# A minibinder against a bacterial polyketide cyclase

The target was a bacterial polyketide cyclase.

Target sequence: MHVYRSMILNAPIDAVWSAVRAFDGVDQWNPGVAAARMETGSATAVGSIRHLDIVDGAVFRETLLELSDVEHFYTYDIIDSPLPVQNYVSTHRFIPITHTNQTLGVWESRFDCARDLERDMETIVGDQIYIGGMTGLNTHLTGENHG

Starting binder sequence: RRELLFANGFTAEALENEEDFYIFQQRFQQAIKEGKLEEIAEFFEIMEKVDDPDFRADVAALRSVDLRSPEGKERLRAVMAAYRRRLRARREAR

Co-folded model of the target and the binder:
Amino acid sequence: MHVYRSMILNAPIDAVWSAVRAFDGVDQWNPGVAAARMETGSATAVGSIRHLDIVDGAVFRETLLELSDVEHFYTYDIIDSPLPVQNYVSTHRFIPITHTNQTLGVWESRFDCARDLERDMETIVGDQIYIGGMTGLNTHLTGENHG
Amino acid sequence: RRELLFANGFTAEALENEEDFYIFQQRFQQAIKEGKLEEIAEFFEIMEKVDDPDFRADVAALRSVDLRSPEGKERLRAVMAAYRRRLRARREAR
Repeated sequence: MHVYRSMILNAPIDAVWSAVRAFDGVDQWNPGVAAARMETGSATAVGSIRHLDIVDGAVFRETLLELSDVEHFYTYDIIDSPLPVQNYVSTHRFIPITHTNQTLGVWESRFDCARDLERDMETIVGDQIYIGGMTGLNTHLTGENHG
Repeated sequence: RRELLFANGFTAEALENEEDFYIFQQRFQQAIKEGKLEEIAEFFEIMEKVDDPDFRADVAALRSVDLRSPEGKERLRAVMAAYRRRLRARREAR
């Protein structure tokens, strides 16, 4: 299964990337994350594991697989979560829109799940996590509610 | 209407599993958002049978709350979070 979402962020690429590049910084911008910390490693080191306490009491533990400060993306997997998915790999990528000095946020994943859960995964992963998270990021960067 | 929905296969025992409870919660929240009153009642019937007295008490209190209001959404989230934390604690105690 492939889930893909994108959103225009009302901030330049440098501001966006500065806000998101720390793997455990997600609780600073994502309103769904109550607390984030590094379990092992460091906030930008490949192989590091973050622990996320979600506001609904869920726990996500995720490994950083790749980070590029040049291409403005990071890739991660899930090692523990309540999501009924296997082989989850996700990339959160940011692309400058030079005409408006805005940023295109792209958040996508590939994973296996039961066929009868695919619609649930589109809603949960795509709409709630990816769009909801990027909406929160945009509010964080501008100080305004956008969605 | 519910022929394709997970709610047809849910039991109270299924809600003792973190993954099943997570899907149940997301479908319940969607049913609330869409105003599907018959489905909402069915979700409550399942939750009221869960073998957790604190959860059952919390669920009973939610019946008098407007779950589409900001306050109702927050109370629902808190009830679900408290139960999920107990589920995780039980798993980790093994």

Every structure and every effect on binding described here was predicted by computation, not measured.

## Helices 2 and 5 of the binder

The first candidate carried R77Q, in binder helix 5, and its predicted engagement of the target stayed about level with that of the starting design. Glutamine rested against target V55 as arginine had, and binder Q25 gained a hydrogen bond to target D56. Contact with this valine apparently needed no positive charge. The starting design remained the running best.

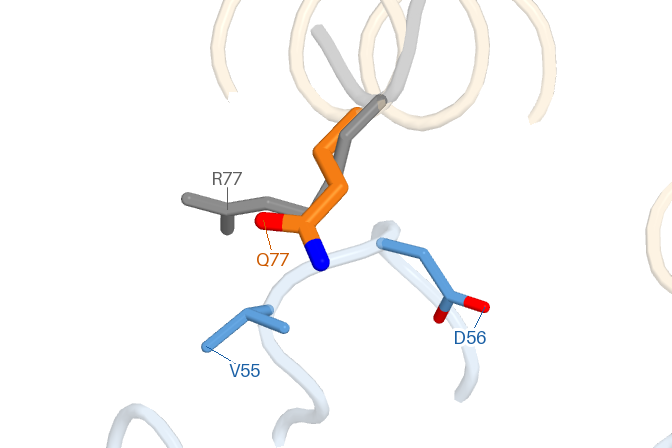
R77Q near target V55 and D56, with the old side chain in gray, the new one in orange and target residues in blue. These views use one predicted model apiece and draw its polar contacts as dashes; a bond that most other predictions lack is treated as absent in the text.

After I23D, in binder helix 2, predicted binding was far worse than that of the running best. I23 had packed against target P84 and D120, whereas the variant could not be placed on the target with confidence. A carboxylate probably suited neither the nonpolar proline ring nor the negatively charged aspartate. I23 was kept.

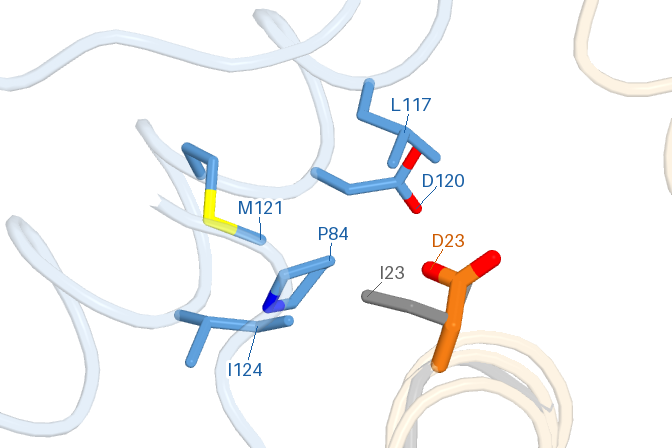
I23D, with the variant laid onto the earlier design's pose, among target P84, L117, D120, M121 and I124.

E19Q, a turn earlier in helix 2, was of interest because it hardly moved predicted binding. Like the glutamate, Q19 lay along the target loop of P82, L83 and P84, and it added a hydrogen bond to the L83 backbone. Covering this loop seemed to matter more than carrying a charge, and the new bond brought no evident benefit. The change was not carried forward.

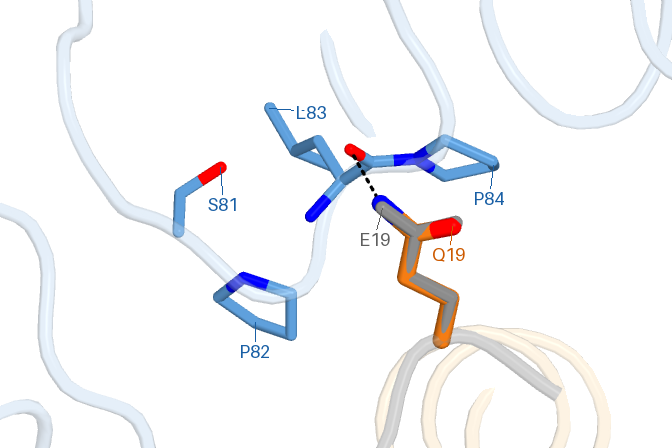
E19Q beside target S81, P82, L83 and P84.

In the Q26L+R27N variant, the binder's modelled hold on the target was far weaker. Binder Q26 had touched target I124 and hydrogen-bonded to target Q128, while its helix 2 neighbour R27 had formed a salt bridge with target D120. No reliable pose emerged for the variant. Leucine cannot make a side-chain hydrogen bond, and asparagine lacks arginine's reach and charge, so either change could have contributed. Both were dropped.

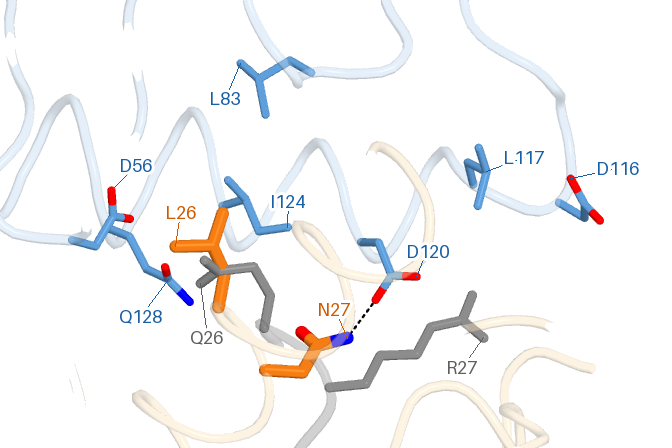
Q26L+R27N with nearby target residues, including D120, I124 and Q128.

The helix 5 change R88V weakened predicted binding. Binder R88 had leaned on V59, in a target strand, and paired with target D80, but the short valine found no lasting contact. Giving up these interactions with nothing in return was the likely cost, and the arginine stayed.

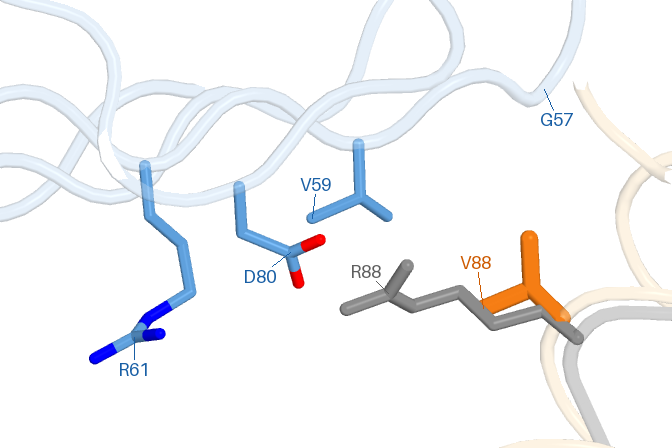
R88V near target G57, V59, R61 and D80.

## Around the target helix bearing D120

With I23L+Q30F, both in helix 2, computed engagement of the target waned. Binder L23 still touched target D120 but no longer reached P84, and position 30 made no stable contact as either glutamine or phenylalanine. Elsewhere, binder Y22 picked up target A58 and binder A81 made a backbone hydrogen bond with target D56, while binder R88 and R91 lost their salt bridges to target D80. Leucine's different branching may have fitted less well, but its effect could not be separated from that of Q30F. Neither was retained.

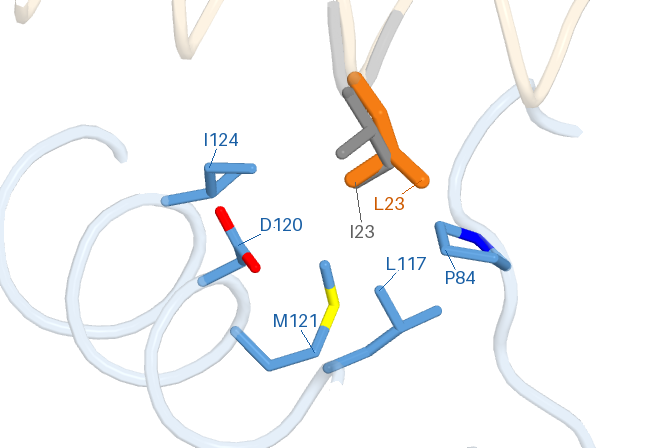
I23L among target P84, L117, D120, M121 and I124.

Predicted binding after Q26H was better than that of the running best. The glutamine had contacted target I124 and hydrogen-bonded to Q128; histidine gave up that bond but spread across target D120, T123 and I124. Its flat, polar ring plausibly covered this partly polar, partly hydrophobic helix face better than a flexible amide did. Binder R85 also came against target G57, and binder I23 lost touch with target D120. The Q26H candidate became the running best.

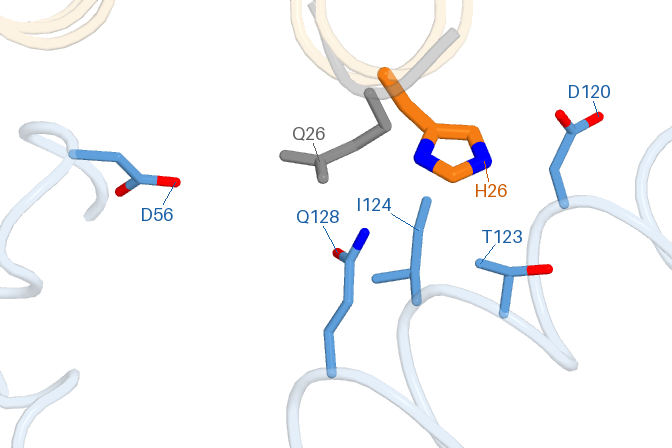
Q26H with target D56, D120, T123, I124 and Q128.

R27E, at the next binder position, deserved a look because it severely impaired predicted binding. The salt bridge from R27 to target D120 gave way to a glutamate sitting close to that same negative charge. Binder R2 formed its own salt bridge with D120, which evidently did not compensate, and binder R85 left target G57. Exchanging attraction for repulsion was the most likely explanation. R27 was kept.

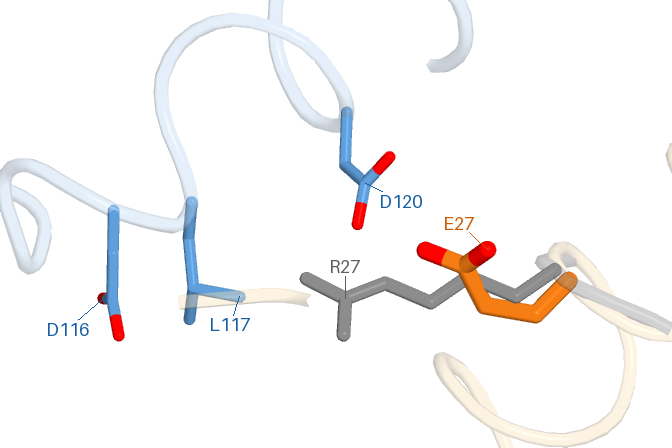
R27E near target D116, L117 and D120.

## The edges of the interface

In the F6R variant, the binder's predicted hold on the target was essentially unchanged. F6, in a binder loop, had rested on target D116 and L117, while arginine made no persistent contact despite the nearby acidic residues. The aromatic contact therefore seemed to contribute little. The change was set aside.

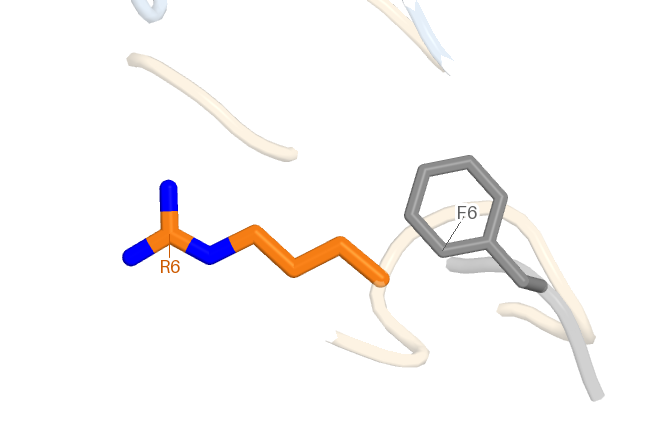
F6R, with the old binder laid onto the new pose and no target residue close enough to be drawn.

The paired helix 5 changes R88F+R91G weakened computed binding. Both arginines had formed salt bridges with target D80, and R88 had also touched target V59; neither replacement held on to the target. Binder R85 lost target G57 as well. Helix 2 made some gains, with binder E18 meeting target P82, I23 meeting target D120 and H26 hydrogen-bonding to target Q128, but these apparently fell short. Lost charge pairing or glycine's tendency to loosen a helix could have been responsible. The pair was discarded.

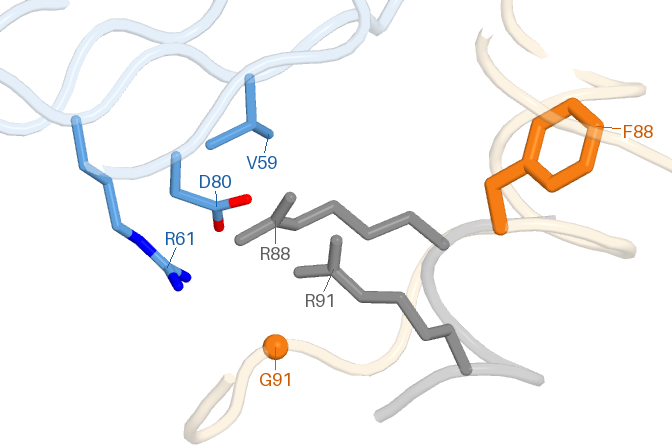
R88F+R91G near target V59, R61 and D80.

Modelled engagement of the target by the R85M variant persisted at about the same level. At this helix 5 position, methionine lay against target G57 just as arginine had. A long, flexible side chain seemed sufficient there, with or without a charge. The running best kept R85.

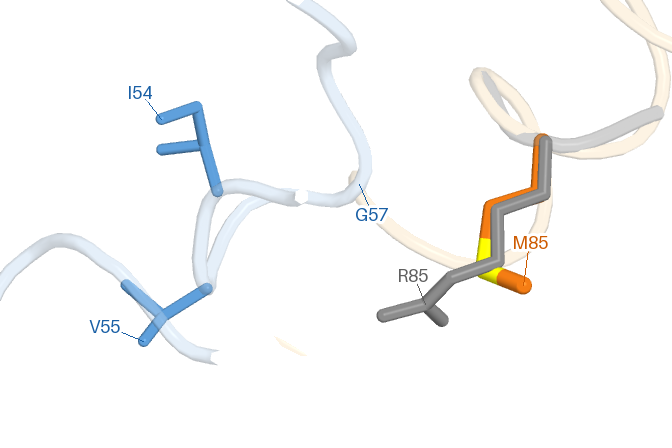
R85M beside target I54, V55 and G57.

After Q30K, predicted binding was on par with that of the running best. Binder Q30, in helix 2, had only grazed target T123 and Q128, and lysine settled on no target residue. There was probably little to lose at so peripheral a position. The change was not adopted.

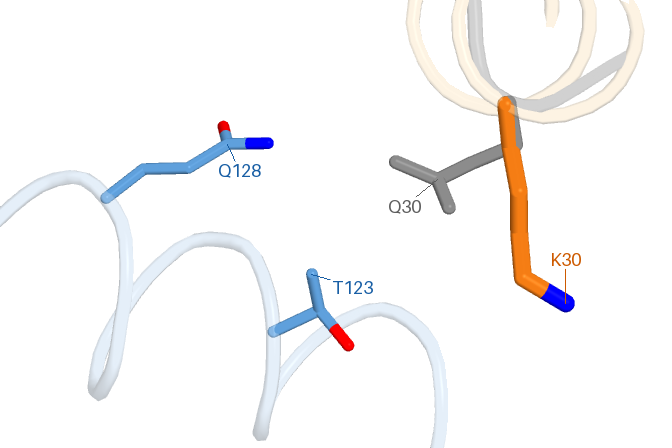
Q30K near target T123 and Q128.

## Around the target loops bearing P82 and D56

E19P+R27Y, in helix 2, was notable because it sharply impaired predicted binding. Binder E19 had covered target P82, L83 and P84, but proline only brushed P82 and P84. Y27 packed against target D120 and hydrogen-bonded to it, in place of the salt bridge. The pose shifted, taking binder I23 off target L117 and binder H26 off target D120 and T123. Proline may have distorted the helix, and a neutral tyrosine may have been a poor substitute for arginine, but neither effect was isolated. Both changes were dropped.

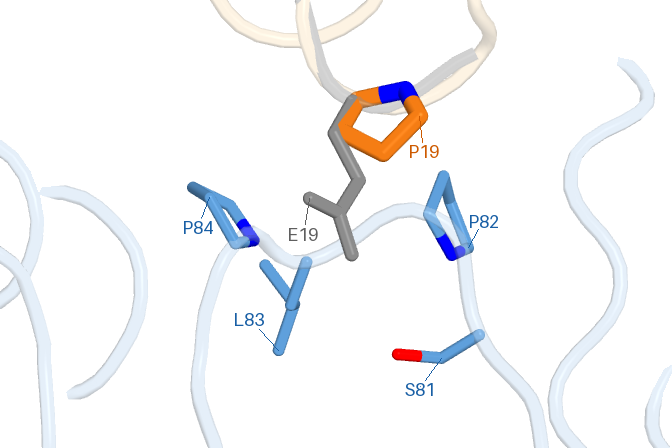
E19P beside target S81, P82, L83 and P84.

In the R77N+R88L variant, the computed hold on the target was about the same. In the running best, binder R77 had hydrogen-bonded to the backbone of target V55; asparagine instead nestled against V55 and D56. L88 lost the salt bridge to target D80 and only skimmed target G57 and V59, and binder R85 left G57. Meanwhile binder I23 regained target D120, and binder Q25 and H26 hydrogen-bonded to target D56 and T123, respectively. These gains may have offset the losses along helix 5. The running best stood.

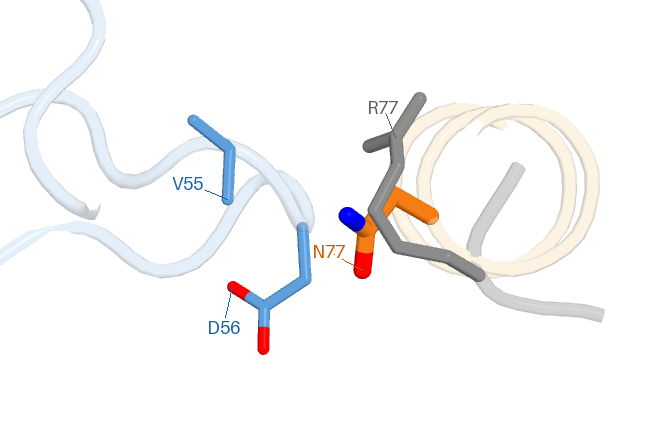
R77N beside target V55 and D56.

The aromatic substitution R85Y, in helix 5, weakened predicted binding. Arginine had touched target G57, whereas tyrosine made no lasting contact. Since methionine had preserved both the contact and the predicted binding, a rigid ring probably fitted less readily than a flexible chain. The change was rejected.

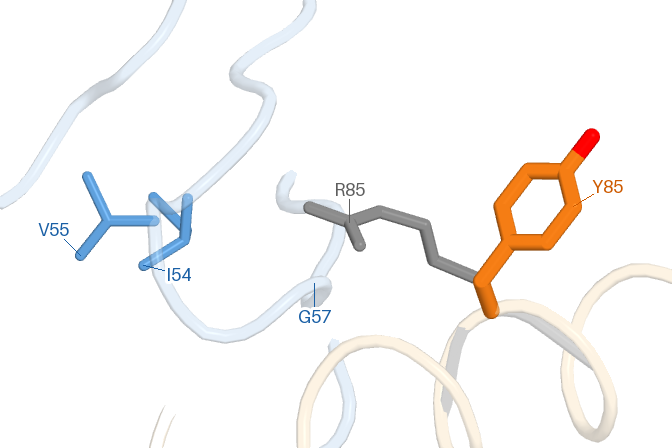
R85Y near target I54, V55 and G57.

Predicted engagement of the target by the R88K variant declined. Lysine kept the contact with target V59 but not the salt bridge to target D80, while binder H26 gained a hydrogen bond to target Q128. Positive charge alone thus seemed insufficient, perhaps because lysine lacks arginine's reach and its broad hydrogen-bonding group. R88 stayed.

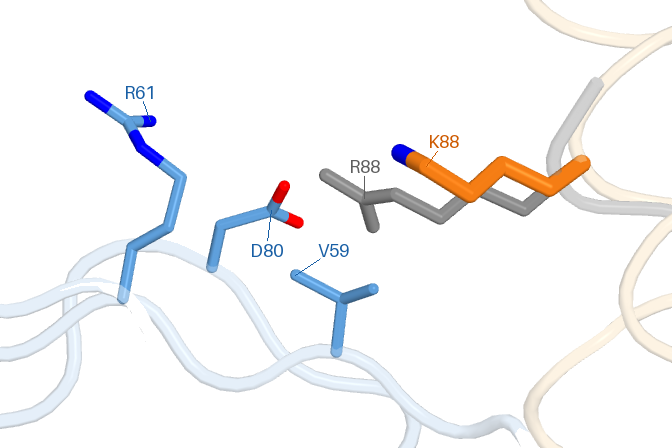
R88K near target V59, R61 and D80.

After E18D+R77Q, predicted binding was better than that of the running best. In helix 2, binder E18 had scarcely reached target P82, and the shorter aspartate sat against it. In helix 5, Q77 traded arginine's hydrogen bond to the target V55 backbone for packing against V55 and D56. Target D56 also gained a hydrogen bond from binder Q25 and a backbone-to-backbone bond with binder A81, and binder H26 bonded to target Q128. Against this, binder R85 left target G57, and binder R88 lost target V59 and D80.

A closer fit around the target loops may have outweighed those losses. R77Q alone had made little difference, but that was before Q26H, so the gain could not be assigned to either change. Both were carried forward.

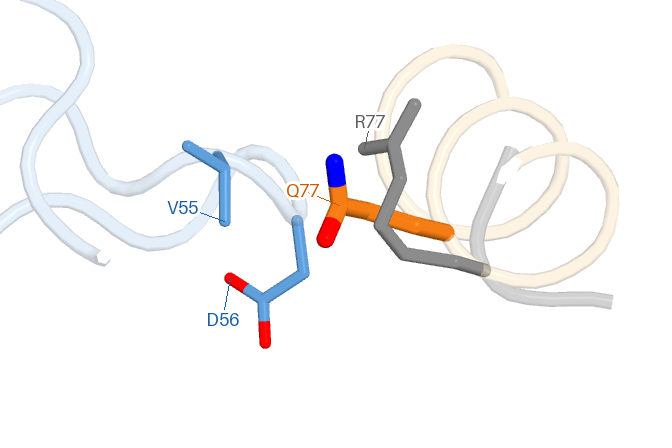
R77Q beside target V55 and D56.

## The whole interface

The best design overall was E18D+Q26H+R77Q. Its predicted binding was far better than that of the starting design, and its interface was modelled with confidence.

Final binder sequence: RRELLFANGFTAEALENDEDFYIFQHRFQQAIKEGKLEEIAEFFEIMEKVDDPDFRADVAALRSVDLRSPEGKERLQAVMAAYRRRLRARREAR

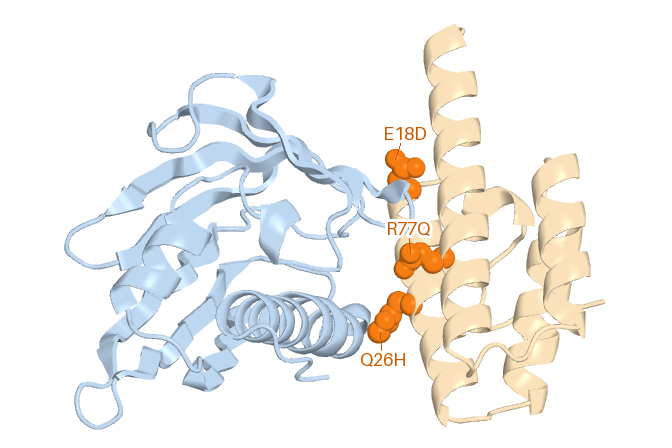
The whole final complex, with the target in pale blue, the binder in pale orange and the side chains that differ from the start as orange spheres.

The predictions favored a binder whose helix 2 covered both the target's P82–P84 loop and the helical surface around D120. Binder D18, E19 and Y22 lay on the loop, with Y22 also reaching target I124, and position 19 accepted glutamine as readily as glutamate. The preferred residues further along were a hydrophobic isoleucine at 23, against target P84 and L117; a histidine at 26, spanning target D120, T123 and I124 and bonding to Q128; and an arginine at 27, paired with target D120.

Target D56 was the other focus. It was held by binder Q25, Q77, A81 and R84, the last through a salt bridge and a bond to its backbone. Of these only position 77 was varied, and it accommodated a neutral amide. The predictions also favored a flexible arginine or methionine at binder position 85 and arginine at 88. In the final design R88 bonded to the backbone of target G57, so its salt bridge to D80 appeared dispensable when other contacts made up for it. Binder positions 6 and 30 seemed to carry little of the interface.

The predictions argued most strongly against acidic side chains at binder positions 23 and 27, next to target D120. They also disfavored tyrosine at 85 and valine or lysine at 88. Proline at 19, leucine at 23 or 26, neutral residues at 27, phenylalanine at 30 or 88 and glycine at 91 warranted caution, though each was seen only alongside another change.